# A helical minibinder against an FeS cluster biogenesis domain

An exposed protein loop poses a mixed chemical problem. Its nonpolar side chains offer surface to bury, but its backbone is polar, and a binder that displaces water from it generally has to supply hydrogen bonds in return. The site studied here, on an FeS cluster biogenesis domain-containing protein from Cyanophyceae, combined such a loop with neighboring strands. All structures and binding outcomes below were computed, and none was measured.

Target sequence: MISLSSAATNEIGRLKSKHQPHSLFRVRVQPGGCSGWLYHISFDQLINPEDQVFDIDNLQLVMDQETIKYINGLTIDYSEDLMGGGFRFRNPLATSTCSCGNSFSMKS

Starting minibinder, 66 residues: SKDAIVDQLRYMIDYARDVLGDDDLASSLEDLLDDIEAAESDEELDNYGQEYFNYMLEFLAKRAAQ

Structure prediction before any mutation:
Amino acid sequence: MISLSSAATNEIGRLKSKHQPHSLFRVRVQPGGCSGWLYHISFDQLINPEDQVFDIDNLQLVMDQETIKYINGLTIDYSEDLMGGGFRFRNPLATSTCSCGNSFSMKS
Amino acid sequence: SKDAIVDQLRYMIDYARDVLGDDDLASSLEDLLDDIEAAESDEELDNYGQEYFNYMLEFLAKRAAQ
């Protein structure tokens, strides 16, 4: 189950309205970063065969099955006090998180 | 891009017909594909954005119910 803070919901809605009002909010993980995995967010008009859709706070989030394995229980927050604004990720499945908060590791 | 949306619609059409057995959804998607392929400008394509999004959500809900 994925959660959004009210700050994150507001910022996602603003970005969607400004850039791509007819799109899904995609969350995925990819190899990279200082801890081995990076969170990646985007707006997407395309779907993949393995995508699941979640309706959270009037937003349609999409994640593939592989991403769900890494981030079940994730909370996404947004803070304007970092470098002019940024999403933060709290992942209960991560064994460690980079100091920037955008990279994490999992036990093998 | 127009090519990526067209490819997506073809996937959804084939899935709706062959896996879901939903001829009504497949036919609606085919009609939309025809309209999008006929579009000659980015402005004309943008007019289909809401319709595409609504059908994509319907498709995803039905696929998830499998």
């Amino acid at each position: 189950m994925i959660s959004l803070s009210s700050a994150a919901t507001n910022e996602i809605g603003r970005l969607k309205s400004k850039h791509q009002p007819h799109s899904l909010f995609r969350v995925r993980v990819q190899p990279g970063g200082c801890s081995g995995w990076l969170y990646h967010i985007s707006f997407d008009q395309l779907i993949n065969p393995e995508d699941q859709v979640f309706d959270i706070d009037n937003l349609q989030l999409v994640m593939d099955q592989e991403t769900i394995k890494y981030i079940n229980g994730l909370t996404i927050d947004y803070s304007e006090d970092l470098m002019g604004g940024g999403f933060r990720f709290r992942n209960p499945l991560a064994t460690s998180t980079c100091s920037c908060g955008n990279s994490f590791s999992m036990k093998s | 891009s127009k090519d990526a949306i067209v490819d997506q619609l073809r996937y959804m059409i084939d899935y709706a017909r062959d896996v879901l057995g939903d001829d009504d959804l497949a036919s609606s998607l085919e009609d939309l594909l025809d309209d999008i392929e006929a579009a000659e400008s980015d402005e004309e394509l943008d007019n289909y954005g809401q319709e595409y999004f609504n059908y994509m959500l319907e498709f995803l809900a039905k696929r998830a119910a499998q």

In the starting model, binder helices 1 and 3 met the target loop running from Q45 to P49. Helix 3 also reached target H22 and S23 and the strand residues L24, D51, V53 and Q60. At each step, a script introduced mutations into the best design so far, called the template, and the variant was compared with it.

## Helix 3 along the target loop

Step 1 combined M to H at position 56 with F to L at position 59. Binder M56 had rested against target L24, Q45 and I47, and binder F59 had also touched I47. The pair was predicted to weaken binding. The variant could not be placed reliably on the target, so its contacts were unknown. A polar histidine may have suited the nonpolar patch poorly, or leucine may have covered I47 less well, but the two effects could not be separated.

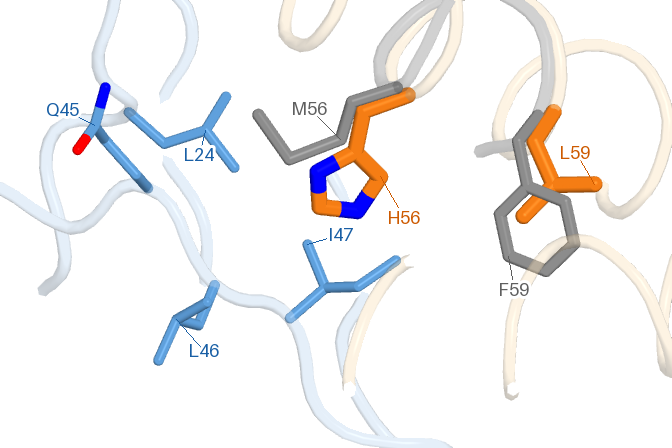
M to H at position 56 and F to L at position 59, overlaid on the template pose, with old side chains in gray, new ones in orange and target L24, Q45, L46 and I47 in blue. These views use one predicted model apiece and draw its polar contacts as dashes; the text counts only contacts that most of the models share.

Step 2 changed R to Y at position 63. The arginine had formed hydrogen bonds to the backbone of target N48, P49 and D51 while lying against P49. This mutation was predicted to be deleterious, and no dependable bound arrangement emerged. Arginine can donate hydrogen bonds to several backbone carbonyls at once, which a rigid tyrosine with a single hydroxyl probably could not reproduce.

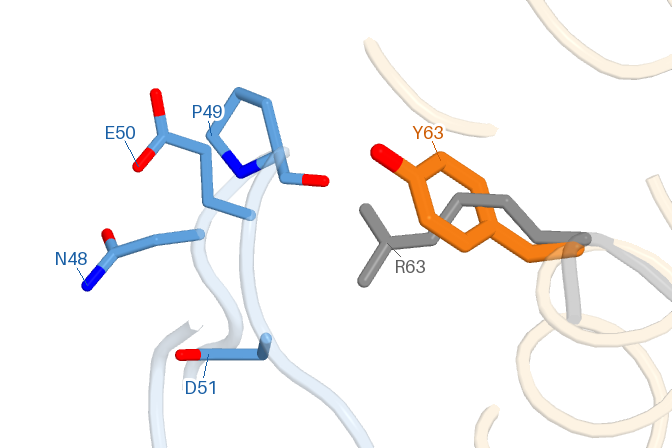
R to Y at position 63, overlaid on the template pose beside target N48, P49, E50 and D51.

In step 3, F to M at position 59 replaced the ring that lay on target I47. Binding was predicted to weaken, and the position of the binder became uncertain. Methionine is also nonpolar, so hydrophobicity alone was apparently insufficient. A broad, rigid ring may have covered the isoleucine better than a flexible chain.

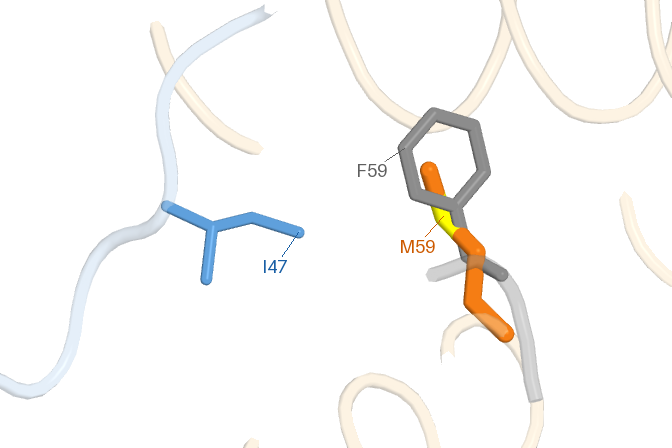
F to M at position 59, shown with target I47.

Step 4 introduced Y to S at position 52, where the tyrosine had leaned on target Q45 and hydrogen-bonded to its backbone. The prediction was for weaker binding, with no well-defined complex. Serine retained a hydroxyl group but was probably too short to supply the packing of a ring.

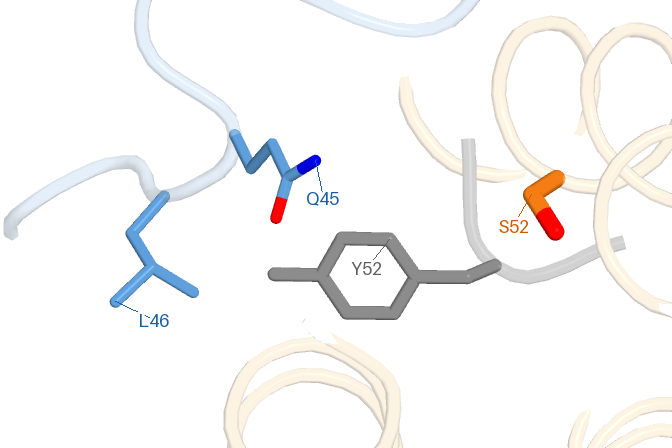
Y to S at position 52, shown with target Q45 and L46.

## Helix 1 and the contact with target H22

Step 5 paired Q to Y at position 8 with Y to V at position 11. Binder Q8 had touched target L46 and I47 and hydrogen-bonded to the I47 backbone, while binder Y11 had rested on target P49. Together the mutations were predicted to be deleterious, and the model gave no trustworthy contacts. Loss of the amide, loss of the ring against the proline, or both could have been responsible.

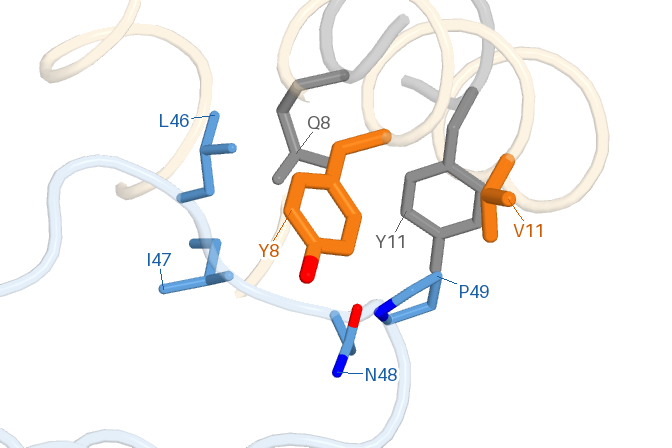
Q to Y at position 8 and Y to V at position 11, shown with target L46, I47, N48 and P49.

Step 6 made the mutation Q to L at position 50, in helix 3. The glutamine had both contacted and hydrogen-bonded to target H22. Leucine was predicted to weaken binding and left the docking unresolved. A purely nonpolar side chain was plausibly a poor partner for this histidine.

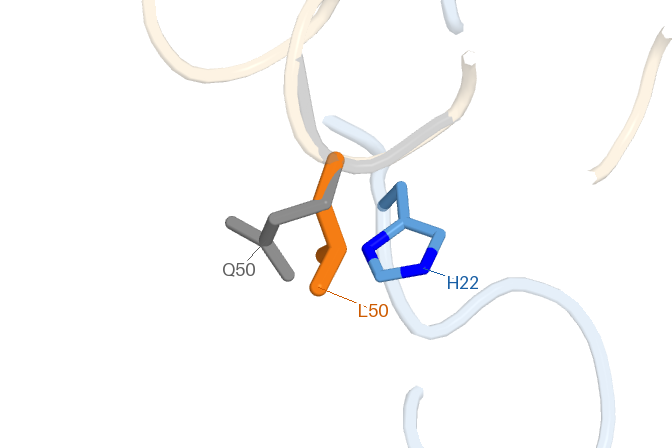
Q to L at position 50, overlaid on the template pose beside target H22.

In step 7, M to G at position 12 removed a helix 1 side chain that had touched target I47. The change was predicted to be deleterious, and no reliable complex was obtained. Glycine offers no side chain for packing and tends to destabilize helices, and either property could have mattered. The starting design remained the template.

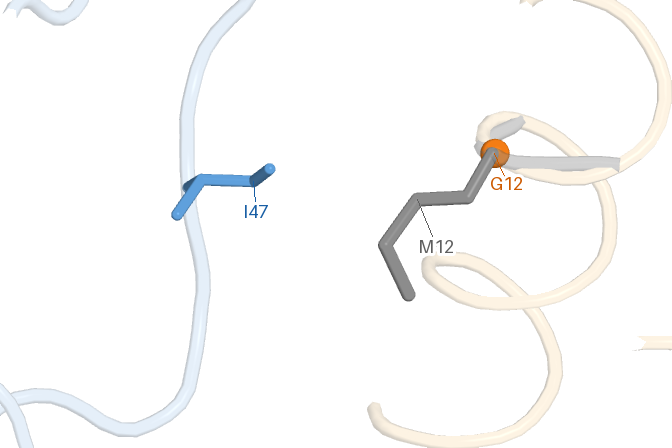
M to G at position 12, overlaid on the template pose beside target I47.

## Both helices around target L24 and I47

Step 8 combined Q to E at position 50 with M to L at position 56. Binder Q50 had hydrogen-bonded to target H22, and binder M56 had contacted target L24, Q45 and I47. This pair was predicted to strengthen binding, and the variant became the template. Binder E50 still touched H22, without the hydrogen bond, while L56 kept L24 and I47 but not Q45. Elsewhere, binder R63 stopped packing against target P49. Since contacts were only lost, they did not explain the gain. Leucine may have fitted the nonpolar patch with less flexibility than methionine, but neither mutation was tested alone.

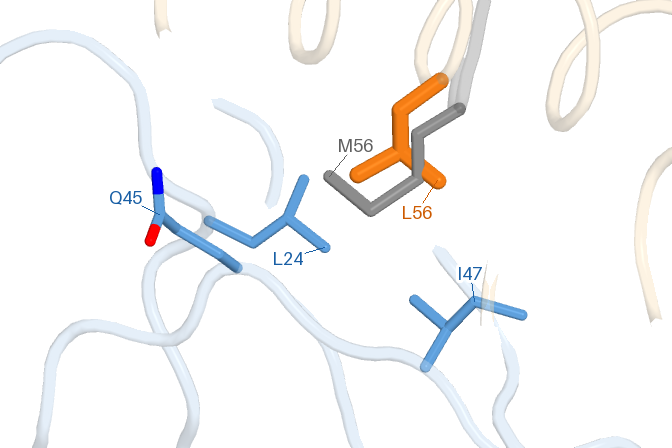
M to L at position 56, shown with target L24, Q45 and I47.

Step 9 tested Q to Y at position 8 by itself, replacing the glutamine that touched target L46 and I47 and bonded to the I47 backbone. It was predicted to weaken binding greatly, and the binder had no credible placement. The bulky ring probably could not fit against the loop while satisfying its backbone as the amide had.

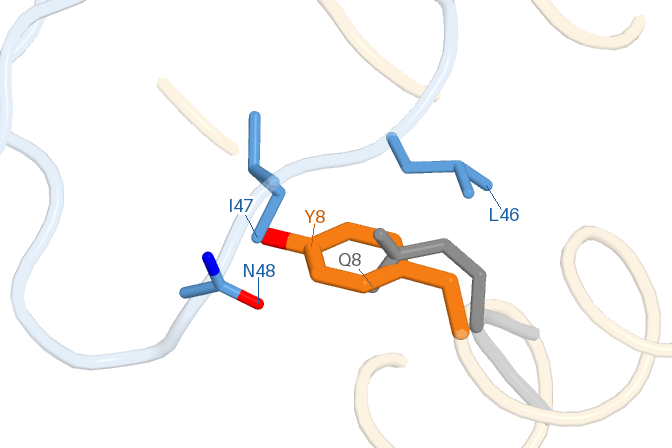
Q to Y at position 8, overlaid on the template pose beside target L46, I47 and N48.

Step 10 joined Q to L at position 8 with E to N at position 50. In the template, Q8 engaged target L46 and I47, including the I47 backbone, and E50 lay against target H22. The combination was predicted to be strongly deleterious, and its contacts could not be assigned. A leucine side chain cannot form hydrogen bonds, which suggested a need for a polar group at position 8, although the shorter, uncharged residue at position 50 may have contributed.

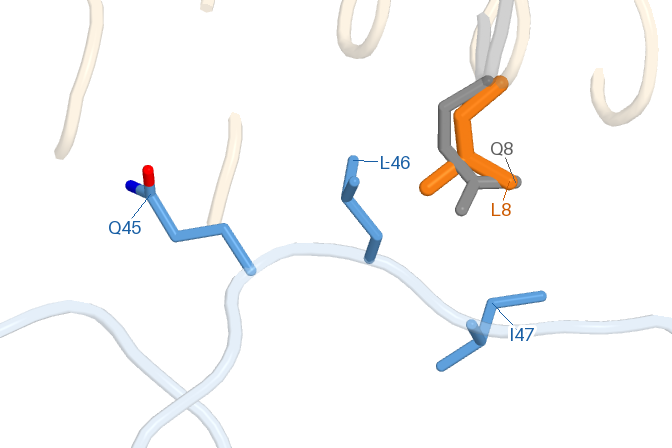
Q to L at position 8, overlaid on the template pose beside target Q45, L46 and I47.

In step 11, L to F at position 57 enlarged a side chain that had rested on target Q60. Binding was predicted to weaken sharply, with no convincing bound geometry. The space beside this strand may have been too restricted for an aromatic ring.

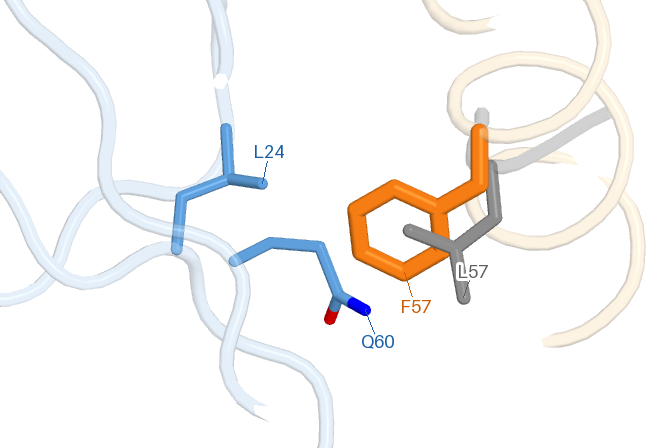
L to F at position 57, shown with target L24 and Q60.

Step 12 changed R to I at position 63, where the arginine bonded to the backbone of target N48, P49 and D51. Isoleucine was predicted to be deleterious, and the complex was again poorly defined. As with tyrosine, the likely cause was loss of the long reach and hydrogen-bond donors of arginine.

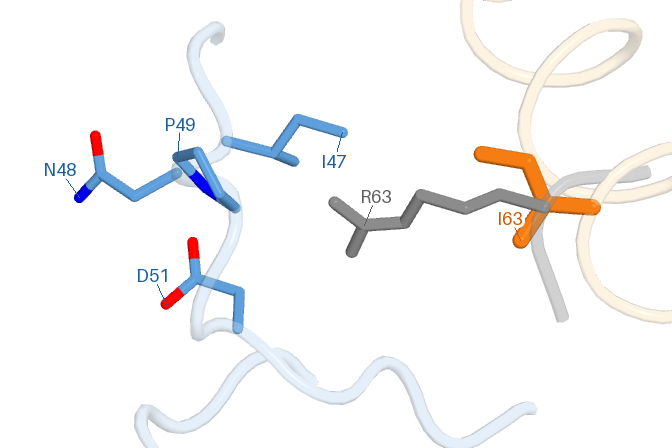
R to I at position 63, shown with target I47, N48, P49 and D51.

Step 13 introduced Q to N at position 8, shortening the residue that met target L46, I47 and the I47 backbone. The mutation was predicted to be beneficial and was carried forward. Asparagine preserved both the packing and the hydrogen bond, so the contacts alone did not account for the improvement. A shorter amide may have made the same bond while giving up less conformational freedom.

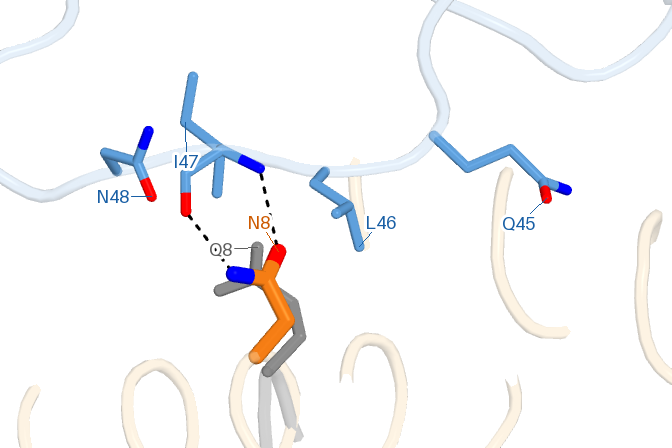
Q to N at position 8, shown with target Q45, L46, I47 and N48.

In step 14, L to A at position 60 trimmed a side chain that had contacted target L24, I47 and V53. Binding was predicted to strengthen, and the alanine entered the template. Binder A60 touched only V53, but binder M12, F59 and R63 gained contacts with target I47 relative to the preceding template. For M12 and F59, these restored contacts seen in the starting model. The smaller residue may have let its neighbors settle more closely around the isoleucine.

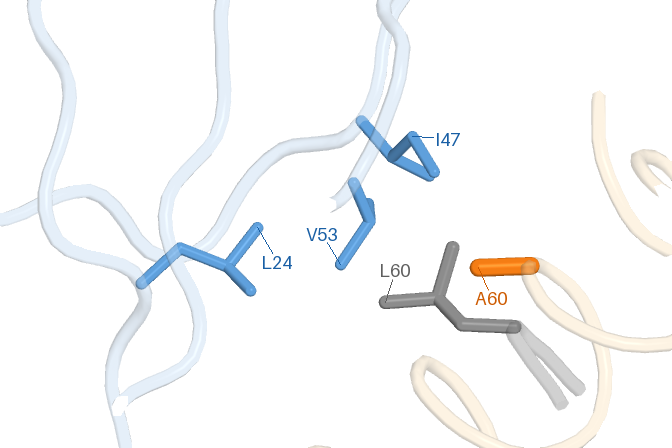
L to A at position 60, shown with target L24, I47 and V53.

## The flanks of the target loop

Step 15 combined A to L at position 4 with Y to H at position 52. Binder A4 had touched target L46, and binder Y52 had contacted target Q45 and bonded to its backbone. The pair was predicted to be beneficial, and both mutations were retained. L4 remained against L46, while H52 stayed on Q45 without the hydrogen bond. That bond thus appeared dispensable here, consistent with the serine variant having lacked a ring. Leucine may also have buried more of L46, but the gain could not be assigned to either mutation.

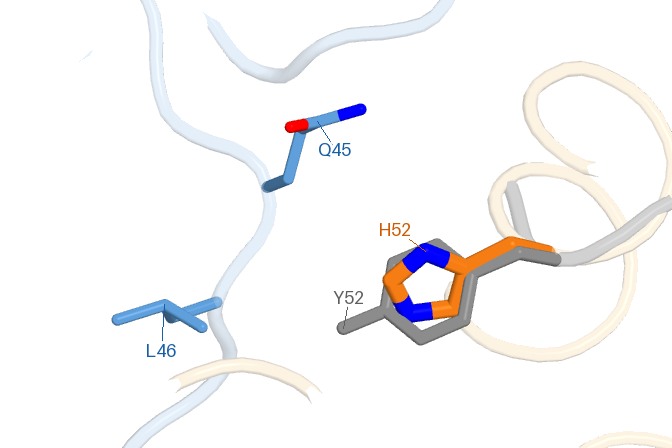
Y to H at position 52, shown with target Q45 and L46.

Step 16 changed Y to F at position 11, removing the hydroxyl from the ring that lay on target P49. This was predicted to weaken binding, so the template was kept. Binder F11 touched target N48 as well as P49, but binder L4 lost contact with target L46. Binder R63 also lost its packing against P49, which had returned in the template. The hydroxyl had no modelled hydrogen bond to the target, so its removal may have acted indirectly, by shifting how the binder sat.

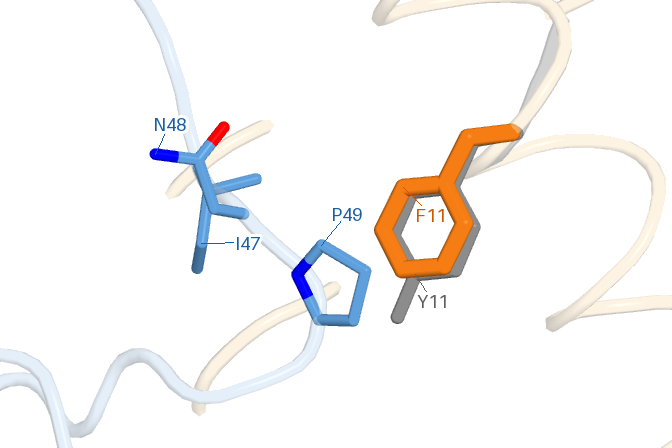
Y to F at position 11, shown with target I47, N48 and P49.

## The complete interface

The best design was the template produced in step 15: SKDLIVDNLRYMIDYARDVLGDDDLASSLEDLLDDIEAAESDEELDNYGEEHFNYLLEFAAKRAAQ

It differed from the start by carrying L4, N8, E50, H52, L56 and A60. Together these mutations were predicted to strengthen binding greatly, and the interface was modelled with confidence.

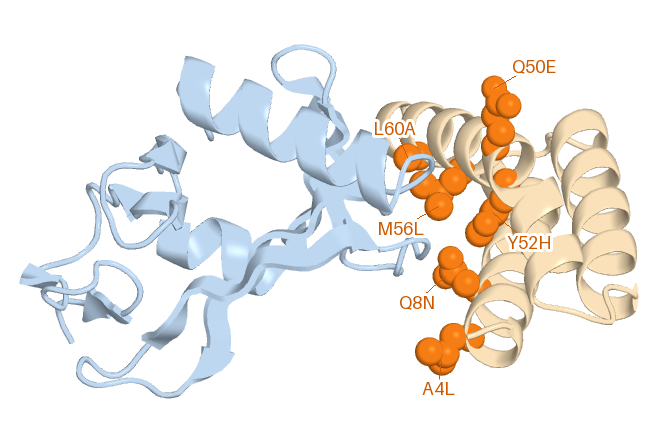
The whole final complex, with the target in pale blue, the binder in pale orange and side chains that differ from the start as orange spheres.

The predictions favored a binder that surrounded target I47 with nonpolar side chains while hydrogen-bonding to the nearby backbone. Binder M12, L56 and an aromatic F59 supplied the cover, with a small alanine preferred to leucine at position 60. A short amide at position 8 and arginine at position 63 supplied the backbone bonds.

Around this center, the models preferred tyrosine at position 11 against target P49 and leucine at position 57 against target Q60. Leucine at position 4, glutamate at position 50 and histidine at position 52 were, like L56, supported only as members of pairs. Binder F53 contacted target H22, S23, L24 and Q60 but was never varied. The predictions argued most strongly against aromatic bulk at positions 8 and 57. They also disfavored phenylalanine at 11, glycine at 12, leucine at 50, serine at 52, methionine at 59, and tyrosine or isoleucine at 63.